Side-chain replacements in a nanobody designed against FlhD

The target was the flagellar transcriptional regulator FlhD from Burkholderia mallei.

Target sequence: MSATSEMLAEINEVNLSYLLLAQRLLREDKAMGMFRMGISEELADVLVNLTLAQTVKLAASNQMLCRFRFDDHALLSSLADKGRSSAVSHAHSAILMAGQPVESLR

Starting nanobody, numbered sequentially along the chain: QVQLQESGGGLVQAGGSLRLSCAASGRTDDILGMGWYRQAPGKEREFVATINVLGRRYYADSVKGRFTISRDNAKNTVYLQMNSLKPEDTAVYYCAAGLRFIPGPGPRLSYMDYWGQGTQVTVSS

Structure prediction before any mutation:
């Protein structure tokens, strides 16, 4: 199996794991699941109602369904430059993640 | 509440072929992977092959190129085509089904939730 084909299979498997986790979180506690996943209620309602067949079909994309939650490159670079985390850097990361926009699958 | 029924085992000469079948019944909608394991007398049960709900297949090194796992989704049935059989392939073959998705190489015994009763495969020299 080629390295490219192997990586695409891994993407599909990560996508499936992501969707199954999202469904589990949302079914257990919808508000907390939306917070953890960073998704809107509209999207959460769609995801929680997918059948397994629909979920597998969606996961079989050759692109990651999840995306990086924040894009403050200066903060990310600051964390990398320090080498070891600090309370200030951790607090900045938590604040940035809390402000992340909610994504929709539509 | 999943029942697994194996069939297709038997006695075969070395170099021969067999095809095992495993039909799943009951609450099959939650099955995320199925596979085959085997146990020879006095040995631990070992992984043979799995196929997950995405269709990705995994094989033990000892059977690669000789065995092929496949699935008929409409019948909730998995198959193991065993070619170029060797006496060391002699074992009880067990079908297994998992309700948990674990990416990567085929699931270990601790990740399978349901097991069949097994079917004997005997390969004579």
């Amino acid at each position: 199996m080629s390295a490219t084909s192997e990586m695409l299979a891994e993407i599909n498997e990560v996508n499936l794991s992501y969707l199954l986790l999202a469904q589990r979180l949302l079914r257990e506690d919808k508000a907390m699941g939306m917070f953890r996943m960073g998704i809107s209620e509209e999207l959460a309602d769609v995801l929680v109602n997918l059948t397994l067949a629909q979920t597998v079909k969606l996961a079989a994309s050759n692109q990651m369904l999840c995306r990086f939650r924040f894009d403050d490159h200066a903060l990310l670079s600051s964390l990398a430059d320090k080498g070891r985390s600090s309370a200030v850097s951790h607090a900045h990361s938590a604040i940035l993640m809390a402000g992340q926009p909610v994504e929709s699958l539509r | 509440q999943v029942q697994l029924q194996e069939s297709g085992g038997g006695l075969v000469q070395a170099g021969g072929s067999l095809r095992l079948s495993c039909a799943a019944s009951g609450r099959t909608d939650d099955i995320l992977g199925m596979g085959w394991y085997r146990q020879a007398p006095g040995k631990e049960r070992e992984f043979v092959a799995t196929i997950n709900v995405l269709g990705r297949r995994y094989y033990a090194d000892s059977v690669k190129g000789r065995f092929t796992i496949s699935r008929d989704n409409a019948k909730n049935t998995v198959y193991l085509q065993m070619n170029s059989l060797k006496p060391e392939d002699t074992a009880v073959y067990y079908c297994a089904a998992g309700l948990r998705f674990i990416p990567g190489p085929g699931p270990r015994l601790s990740y399978m939730d349901y097991w069949g009763q097994g079917t004997q495969v005997t390969v004579s020299s």

Every structure and binding outcome here was predicted by computation, and none was measured.

The first design made the replacement F101L in the binder's CDR3 loop, where the phenylalanine lay against target E13, L16 and S17. The variant was predicted to bind worse, so the starting nanobody remained the working design. No reliable pose emerged with leucine, which probably could not cover this stretch of helix as the broad aromatic ring had.

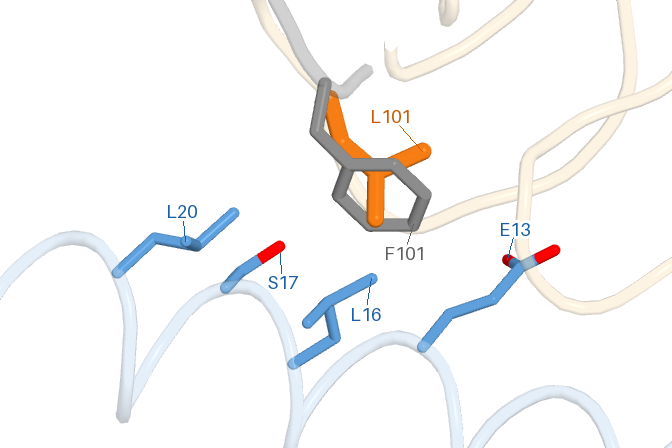
F101L beside target E13, L16, S17 and L20, with the old side chain gray, the new one orange and target residues blue. Dashes in these pictures mark polar contacts in a single prediction; the text follows the consensus of the predictions, so the two can differ.

Next came R57T/Y58F/R108G/L109P. Of these binder residues only Y58 had a steady partner, a hydrogen bond to target E13. With the replacements made, predicted binding stayed put, and none was kept. Lacking the hydroxyl, F58 merely grazed E13, while binder R56 gained a salt bridge to target E10 and binder F101 reached target L20. The lost bond may have been worth little, or may have been offset.

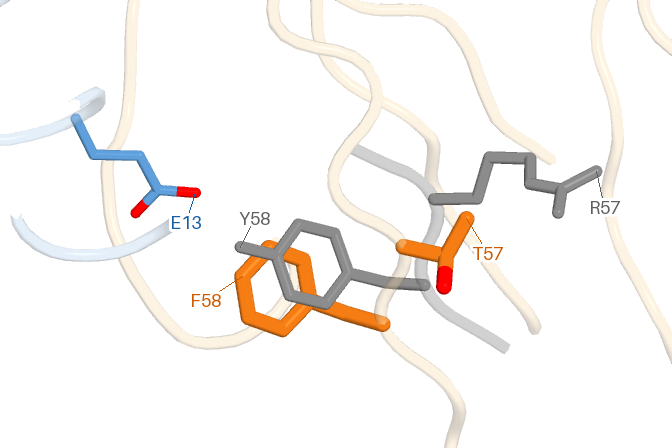
Y58F and R57T, shown with target E13.

L32M changed a CDR1 leucine that rested on target L52. Predicted affinity turned out slightly higher, and M32 entered the working design. The methionine touched both L52 and L20 of the target, and binder F101 also gained contact with L20. A longer, flexible nonpolar chain probably spanned the two leucines more easily.

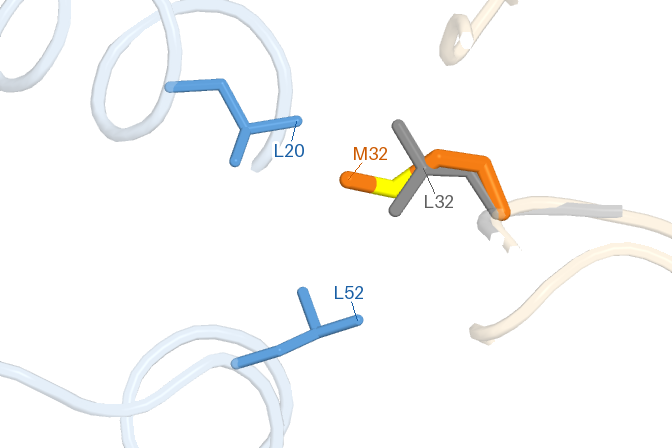
L32M with target L20 and L52.

M32W/N52K/L54K/P103R altered all three binding loops. Binder M32 had touched target L20 and L52, N52 had hydrogen-bonded to target E13, L54 had covered target N12, E13 and L16, and P103 had leaned on E13. When these replacements were introduced, modelled binding declined sharply, and they were dropped. The nanobody could no longer be placed with confidence. Extra bulk or charge in close-fitting positions may have been responsible, but no single replacement could be blamed.

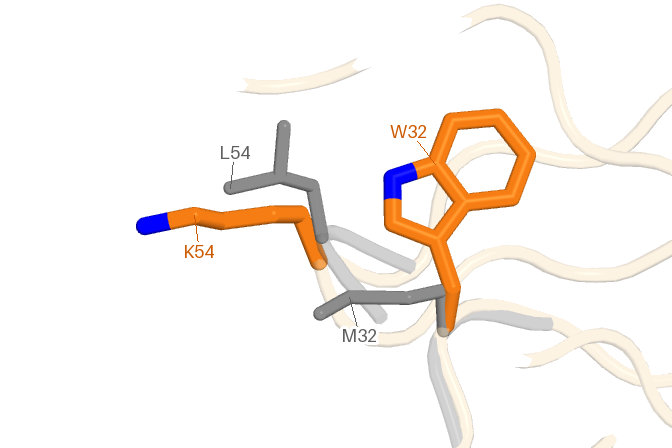
L54K and M32W, with the old binder laid onto the new pose and no target residue near enough to draw.

In P103R/L109V, the binder's proline had touched target E13, while its L109 had no lasting contact. The predicted outcome was a gain, and both replacements were carried forward. R103 lay against target E13 and V14, although the backbone of binder G104 lost its hydrogen bond to E13. A long, positive side chain plausibly suited this acidic helix, but it formed no salt bridge, and its effect was not separated from that of L109V.

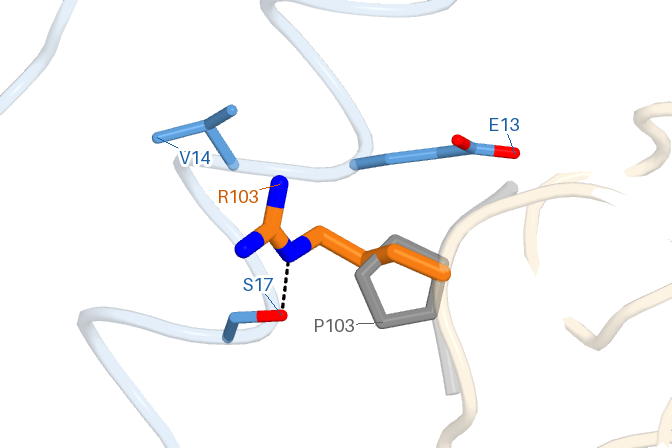
P103R with target E13, V14 and S17.

Y58F was then made alone, removing the binder hydroxyl that bonded to target E13. The variant was expected to bind about equally and was not adopted. F58 only brushed E13. Elsewhere binder R103 reached target S17, G104 regained its backbone bond, and R56 lost touch with target A9. The tyrosine's bond seemed dispensable, perhaps because E13 had other polar partners.

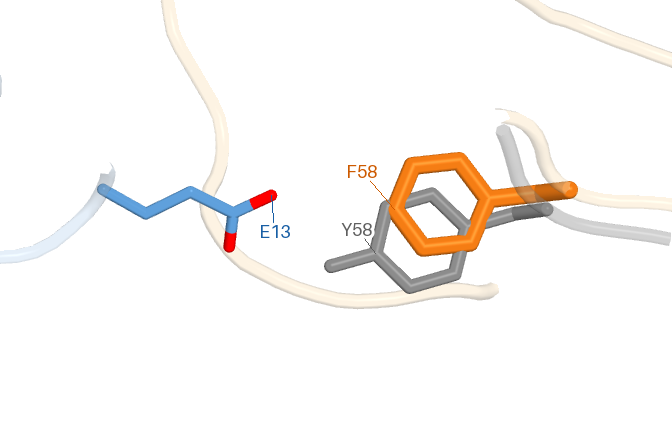
Y58F beside target E13.

R103F/R108H replaced two binder arginines, the first lying on target E13 and V14 and the second without a steady partner. Computed binding went down steeply, so both arginines stayed. No dependable pose remained to inspect. Losing positive charge near an acidic surface, or fitting a rigid ring at position 103, could have contributed.

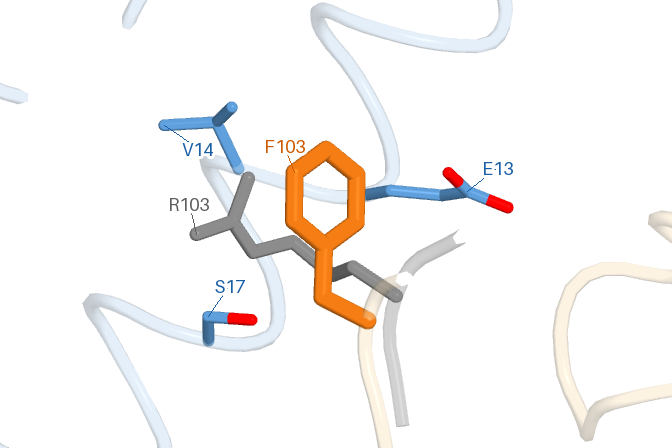
R103F with target E13, V14 and S17.

Y58F/I102V removed the hydroxyl bonded to target E13 and shortened binder I102, which had no regular contact. Predicted affinity was essentially unchanged, and the working design stood. F58 again skimmed E13, and the backbone bond from binder G104 returned. Neither the hydroxyl nor the isoleucine's extra carbon appeared to matter much.

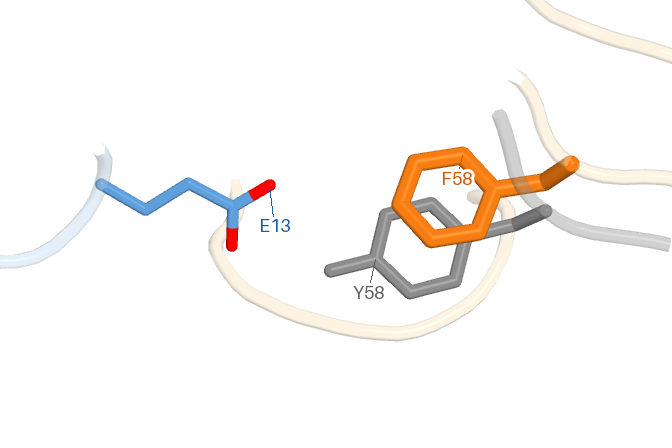
Y58F, drawn with target E13.

R56T replaced a CDR2 arginine that formed salt bridges with target E6 and E13 and lay against A9 and E13. With threonine introduced, predicted binding declined, and arginine was retained. T56 scarcely reached A9 and E13. Binder Y58 settled against E13, R103 touched target S17 and the G104 backbone bond returned, but these did not make up the difference. The likely cost was the salt bridges, which a short, neutral side chain could not supply.

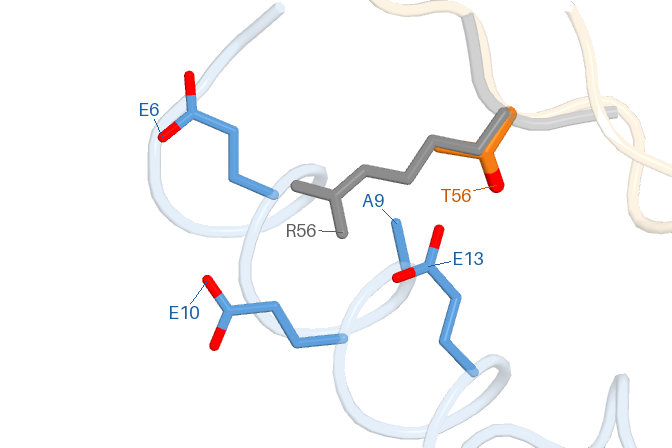
R56T with target E6, A9, E10 and E13.

Y58F/R103P/V109E/Y111L followed. Binder Y58 had bonded to target E13 and R103 had touched target E13 and V14, while the other two had no stable contacts. Against the working design, the predicted result was a wash, and the set was left behind. P103 lay on target E13 and S17, F58 hardly met E13, binder G104 regained its bond, and R56 left target A9. Proline's return without a net loss cautioned against treating arginine as essential at position 103.

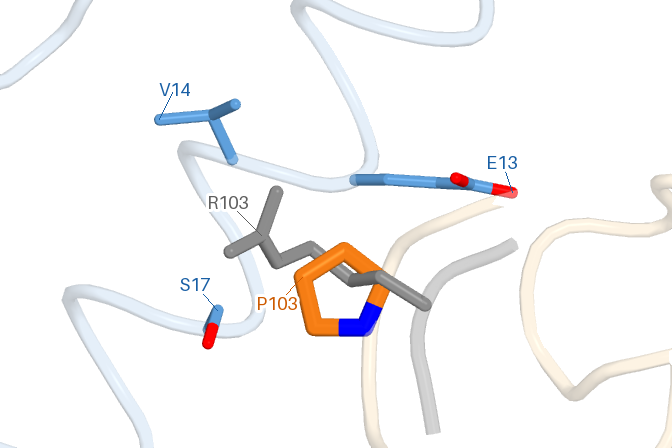
R103P with target E13, V14 and S17.

In I31T/M32Y/N52Y/F101Y, binder I31 had grazed target L52, M32 had touched target L20 and L52, N52 had bonded to target E13, and F101 had covered target E13, L16, S17 and L20. The variant was predicted to bind far worse and was discarded. It gave no trustworthy pose. The tyrosines may have crowded the interface or pushed hydroxyls against nonpolar surface, though their effects could not be told apart.

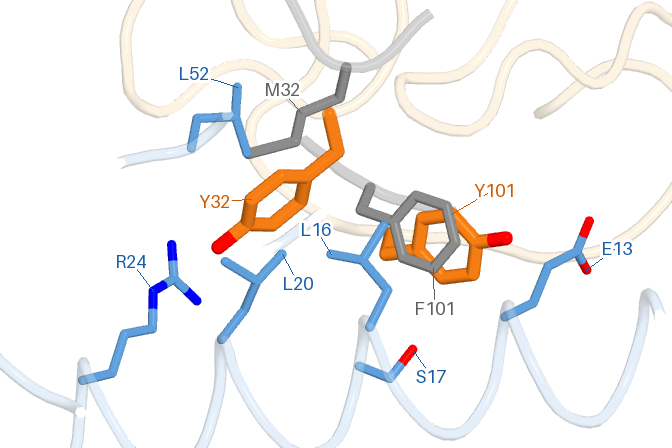
F101Y and M32Y with target E13, L16, S17, L20, R24 and L52.

D30I exchanged a CDR1 aspartate that only just reached target L52. Modelled binding stayed about level, and the aspartate was kept. Isoleucine made the same glancing contact, suggesting that this position sat too far out for a nonpolar side chain to make use of the leucine.

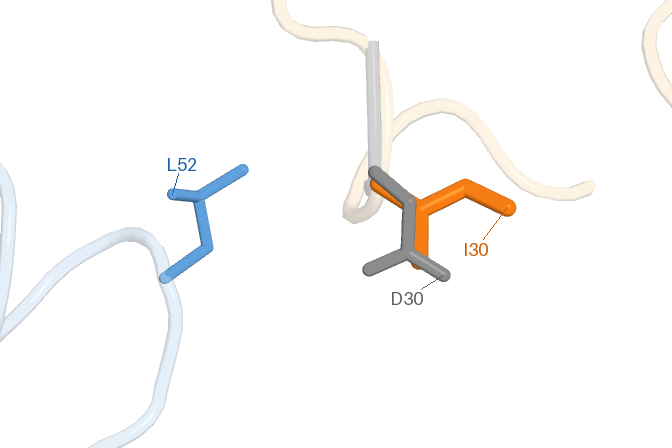
D30I beside target L52.

V53F/R56Y/F101A/R103Y changed both CDR2 and CDR3. Binder V53 had rested on target L52 and V56, R56 had paired with target E6 and E13, and F101 and R103 had lain along the target helix from E13 to L20. Computed affinity turned out far lower, and nothing was carried forward. The pose was too uncertain to read. Losing R56 and F101 probably contributed, since replacing either alone had been unfavorable, although the new rings might also have interfered.

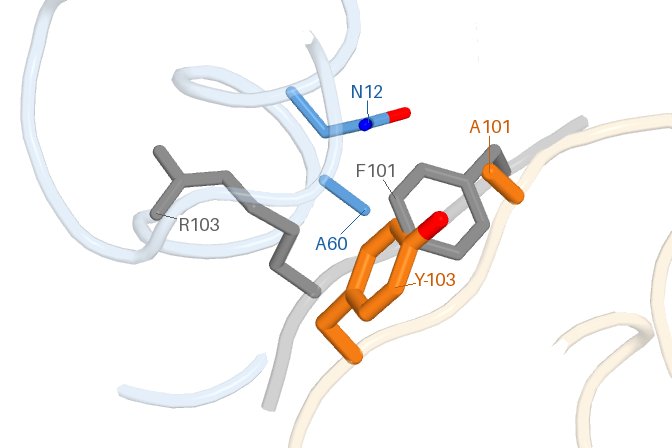
R103Y and F101A, with the old binder laid onto the new pose and target N12 and A60 drawn.

In G33R/Y58F/P107T/Y111D, only binder Y58 had held a steady contact, its bond to target E13. When the set was introduced, predicted binding improved slightly, and all four joined the working design. None of the new residues touched the target consistently, but binder R103 reached target S17 and G104 bonded to E13 again. Those gains had also appeared with Y58F alone, without benefit, so the contacts did not explain the result.

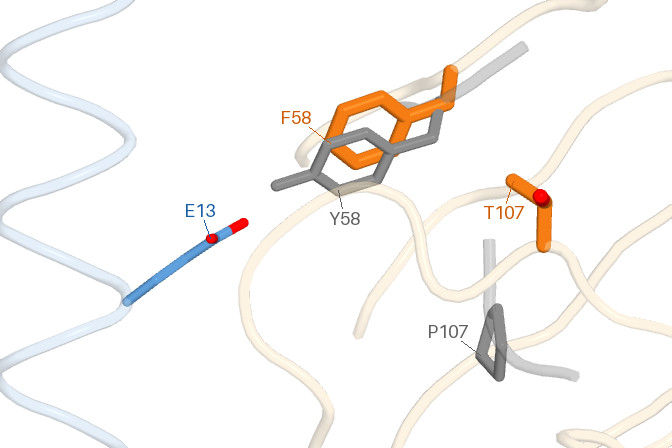
Y58F and P107T, shown with target E13.

G98A added a methyl group near the start of CDR3, where the glycine had no steady target partner. The predicted outcome was a slight gain, and A98 was kept. Alanine made no lasting contact either. It allows fewer backbone conformations than glycine and might have steadied the loop, but the contacts offered no evidence for this.

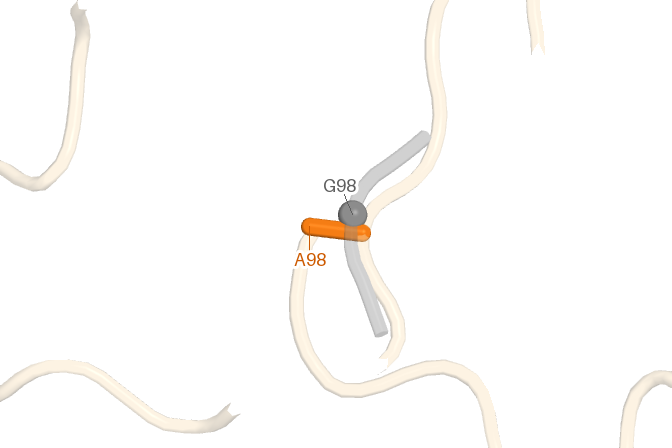
G98A, with no target residue close enough to draw.

M32F put a ring where the binder's methionine spanned target L20 and L52. The variant was predicted to bind about equally, so methionine stayed. F32 touched both leucines, and binder R56 added a salt bridge to target E10. Reaching across this nonpolar patch seemed to matter more than the exact shape of the side chain.

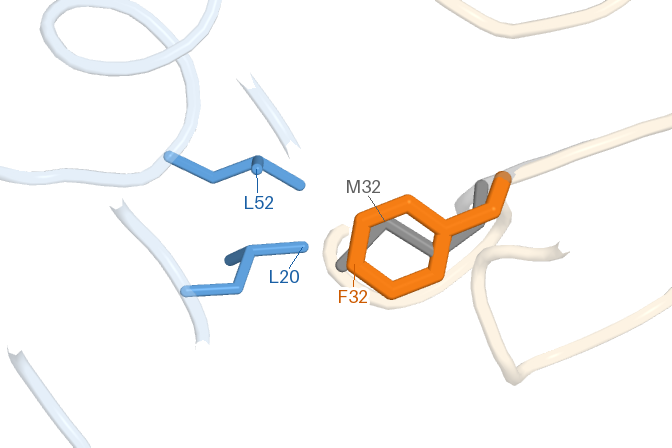
M32F with target L20 and L52.

M32V/G104Q changed that same methionine, on target L20 and L52, along with the binder glycine whose backbone bonded to target E13. Predicted binding went down a long way, and both replacements were rejected. V32 reached only L52, and Q104 lay against E13 without the backbone bond. Binder F101 gained a backbone hydrogen bond to target S17 but lost L20, while R56 and R103 no longer rested against E13. Valine was probably too short, and glutamine may have displaced its neighbors, but neither was tested alone.

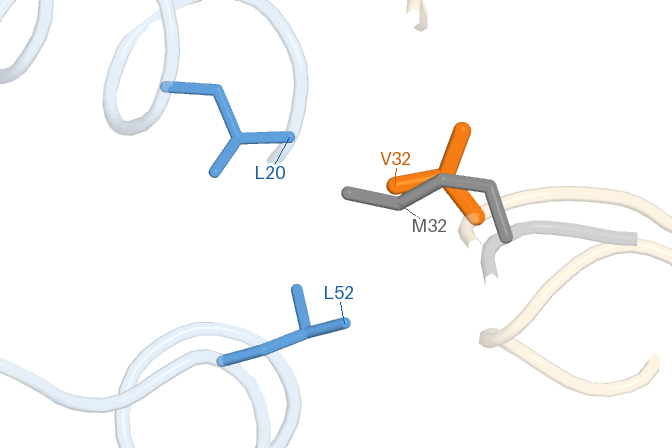
M32V with target L20 and L52.

F58K replaced a binder phenylalanine that at most brushed target E13. Predicted affinity turned out lower, and F58 remained. Despite its positive charge, lysine found no steady partner on the target. So small a change in contacts did not account for the loss, though the ring shared by tyrosine and phenylalanine may have supported the shape of CDR2.

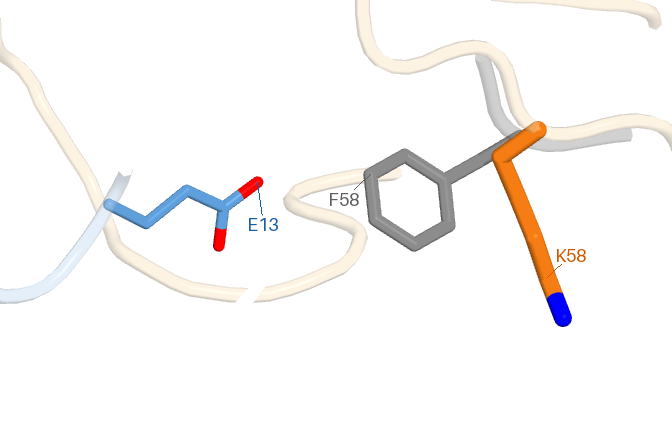
F58K beside target E13.

The best design overall carried L32M/G33R/Y58F/G98A/P103R/P107T/L109V/Y111D. It was predicted to bind far better than the starting nanobody, with moderate confidence in the modelled interface.

Final sequence: QVQLQESGGGLVQAGGSLRLSCAASGRTDDIMRMGWYRQAPGKEREFVATINVLGRRFYADSVKGRFTISRDNAKNTVYLQMNSLKPEDTAVYYCAAALRFIRGPGTRVSDMDYWGQGTQVTVSS

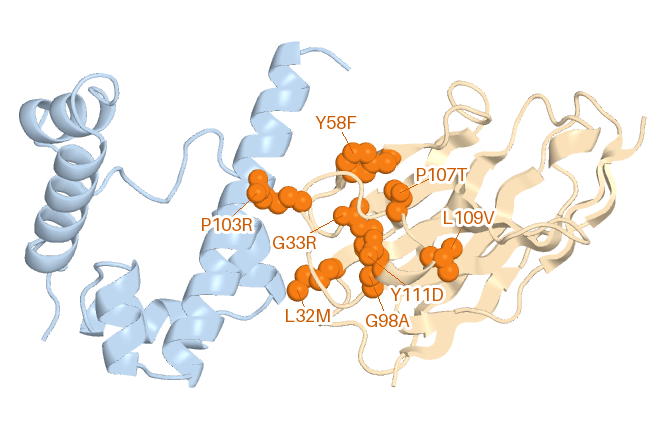
The whole final complex, with the target pale blue, the binder pale orange and side chains that differ from the start as orange spheres.

The predictions favored a binder that surrounded target E13 with polar partners: the N52 side chain, the G104 backbone and a long, positive R56, which also reached target E6. Beside these they favored nonpolar cover, with binder F101 on target L16 and L20, binder V53 and L54 around target V56, and methionine or phenylalanine at binder position 32 to span target L20 and L52. Arginine suited binder position 103, although proline was tolerated, and position 58 did best with an aromatic ring, with or without a hydroxyl. Alanine at 98 helped slightly without steady contact.

The clearest things to avoid were smaller replacements for binder R56 or F101 and lysine at 58. Designs that changed several core contacts at once, adding bulk or charge at 52 and 54 or shortening 32 while giving 104 a side chain, were predicted to fare far worse, though the share of each replacement remained unknown.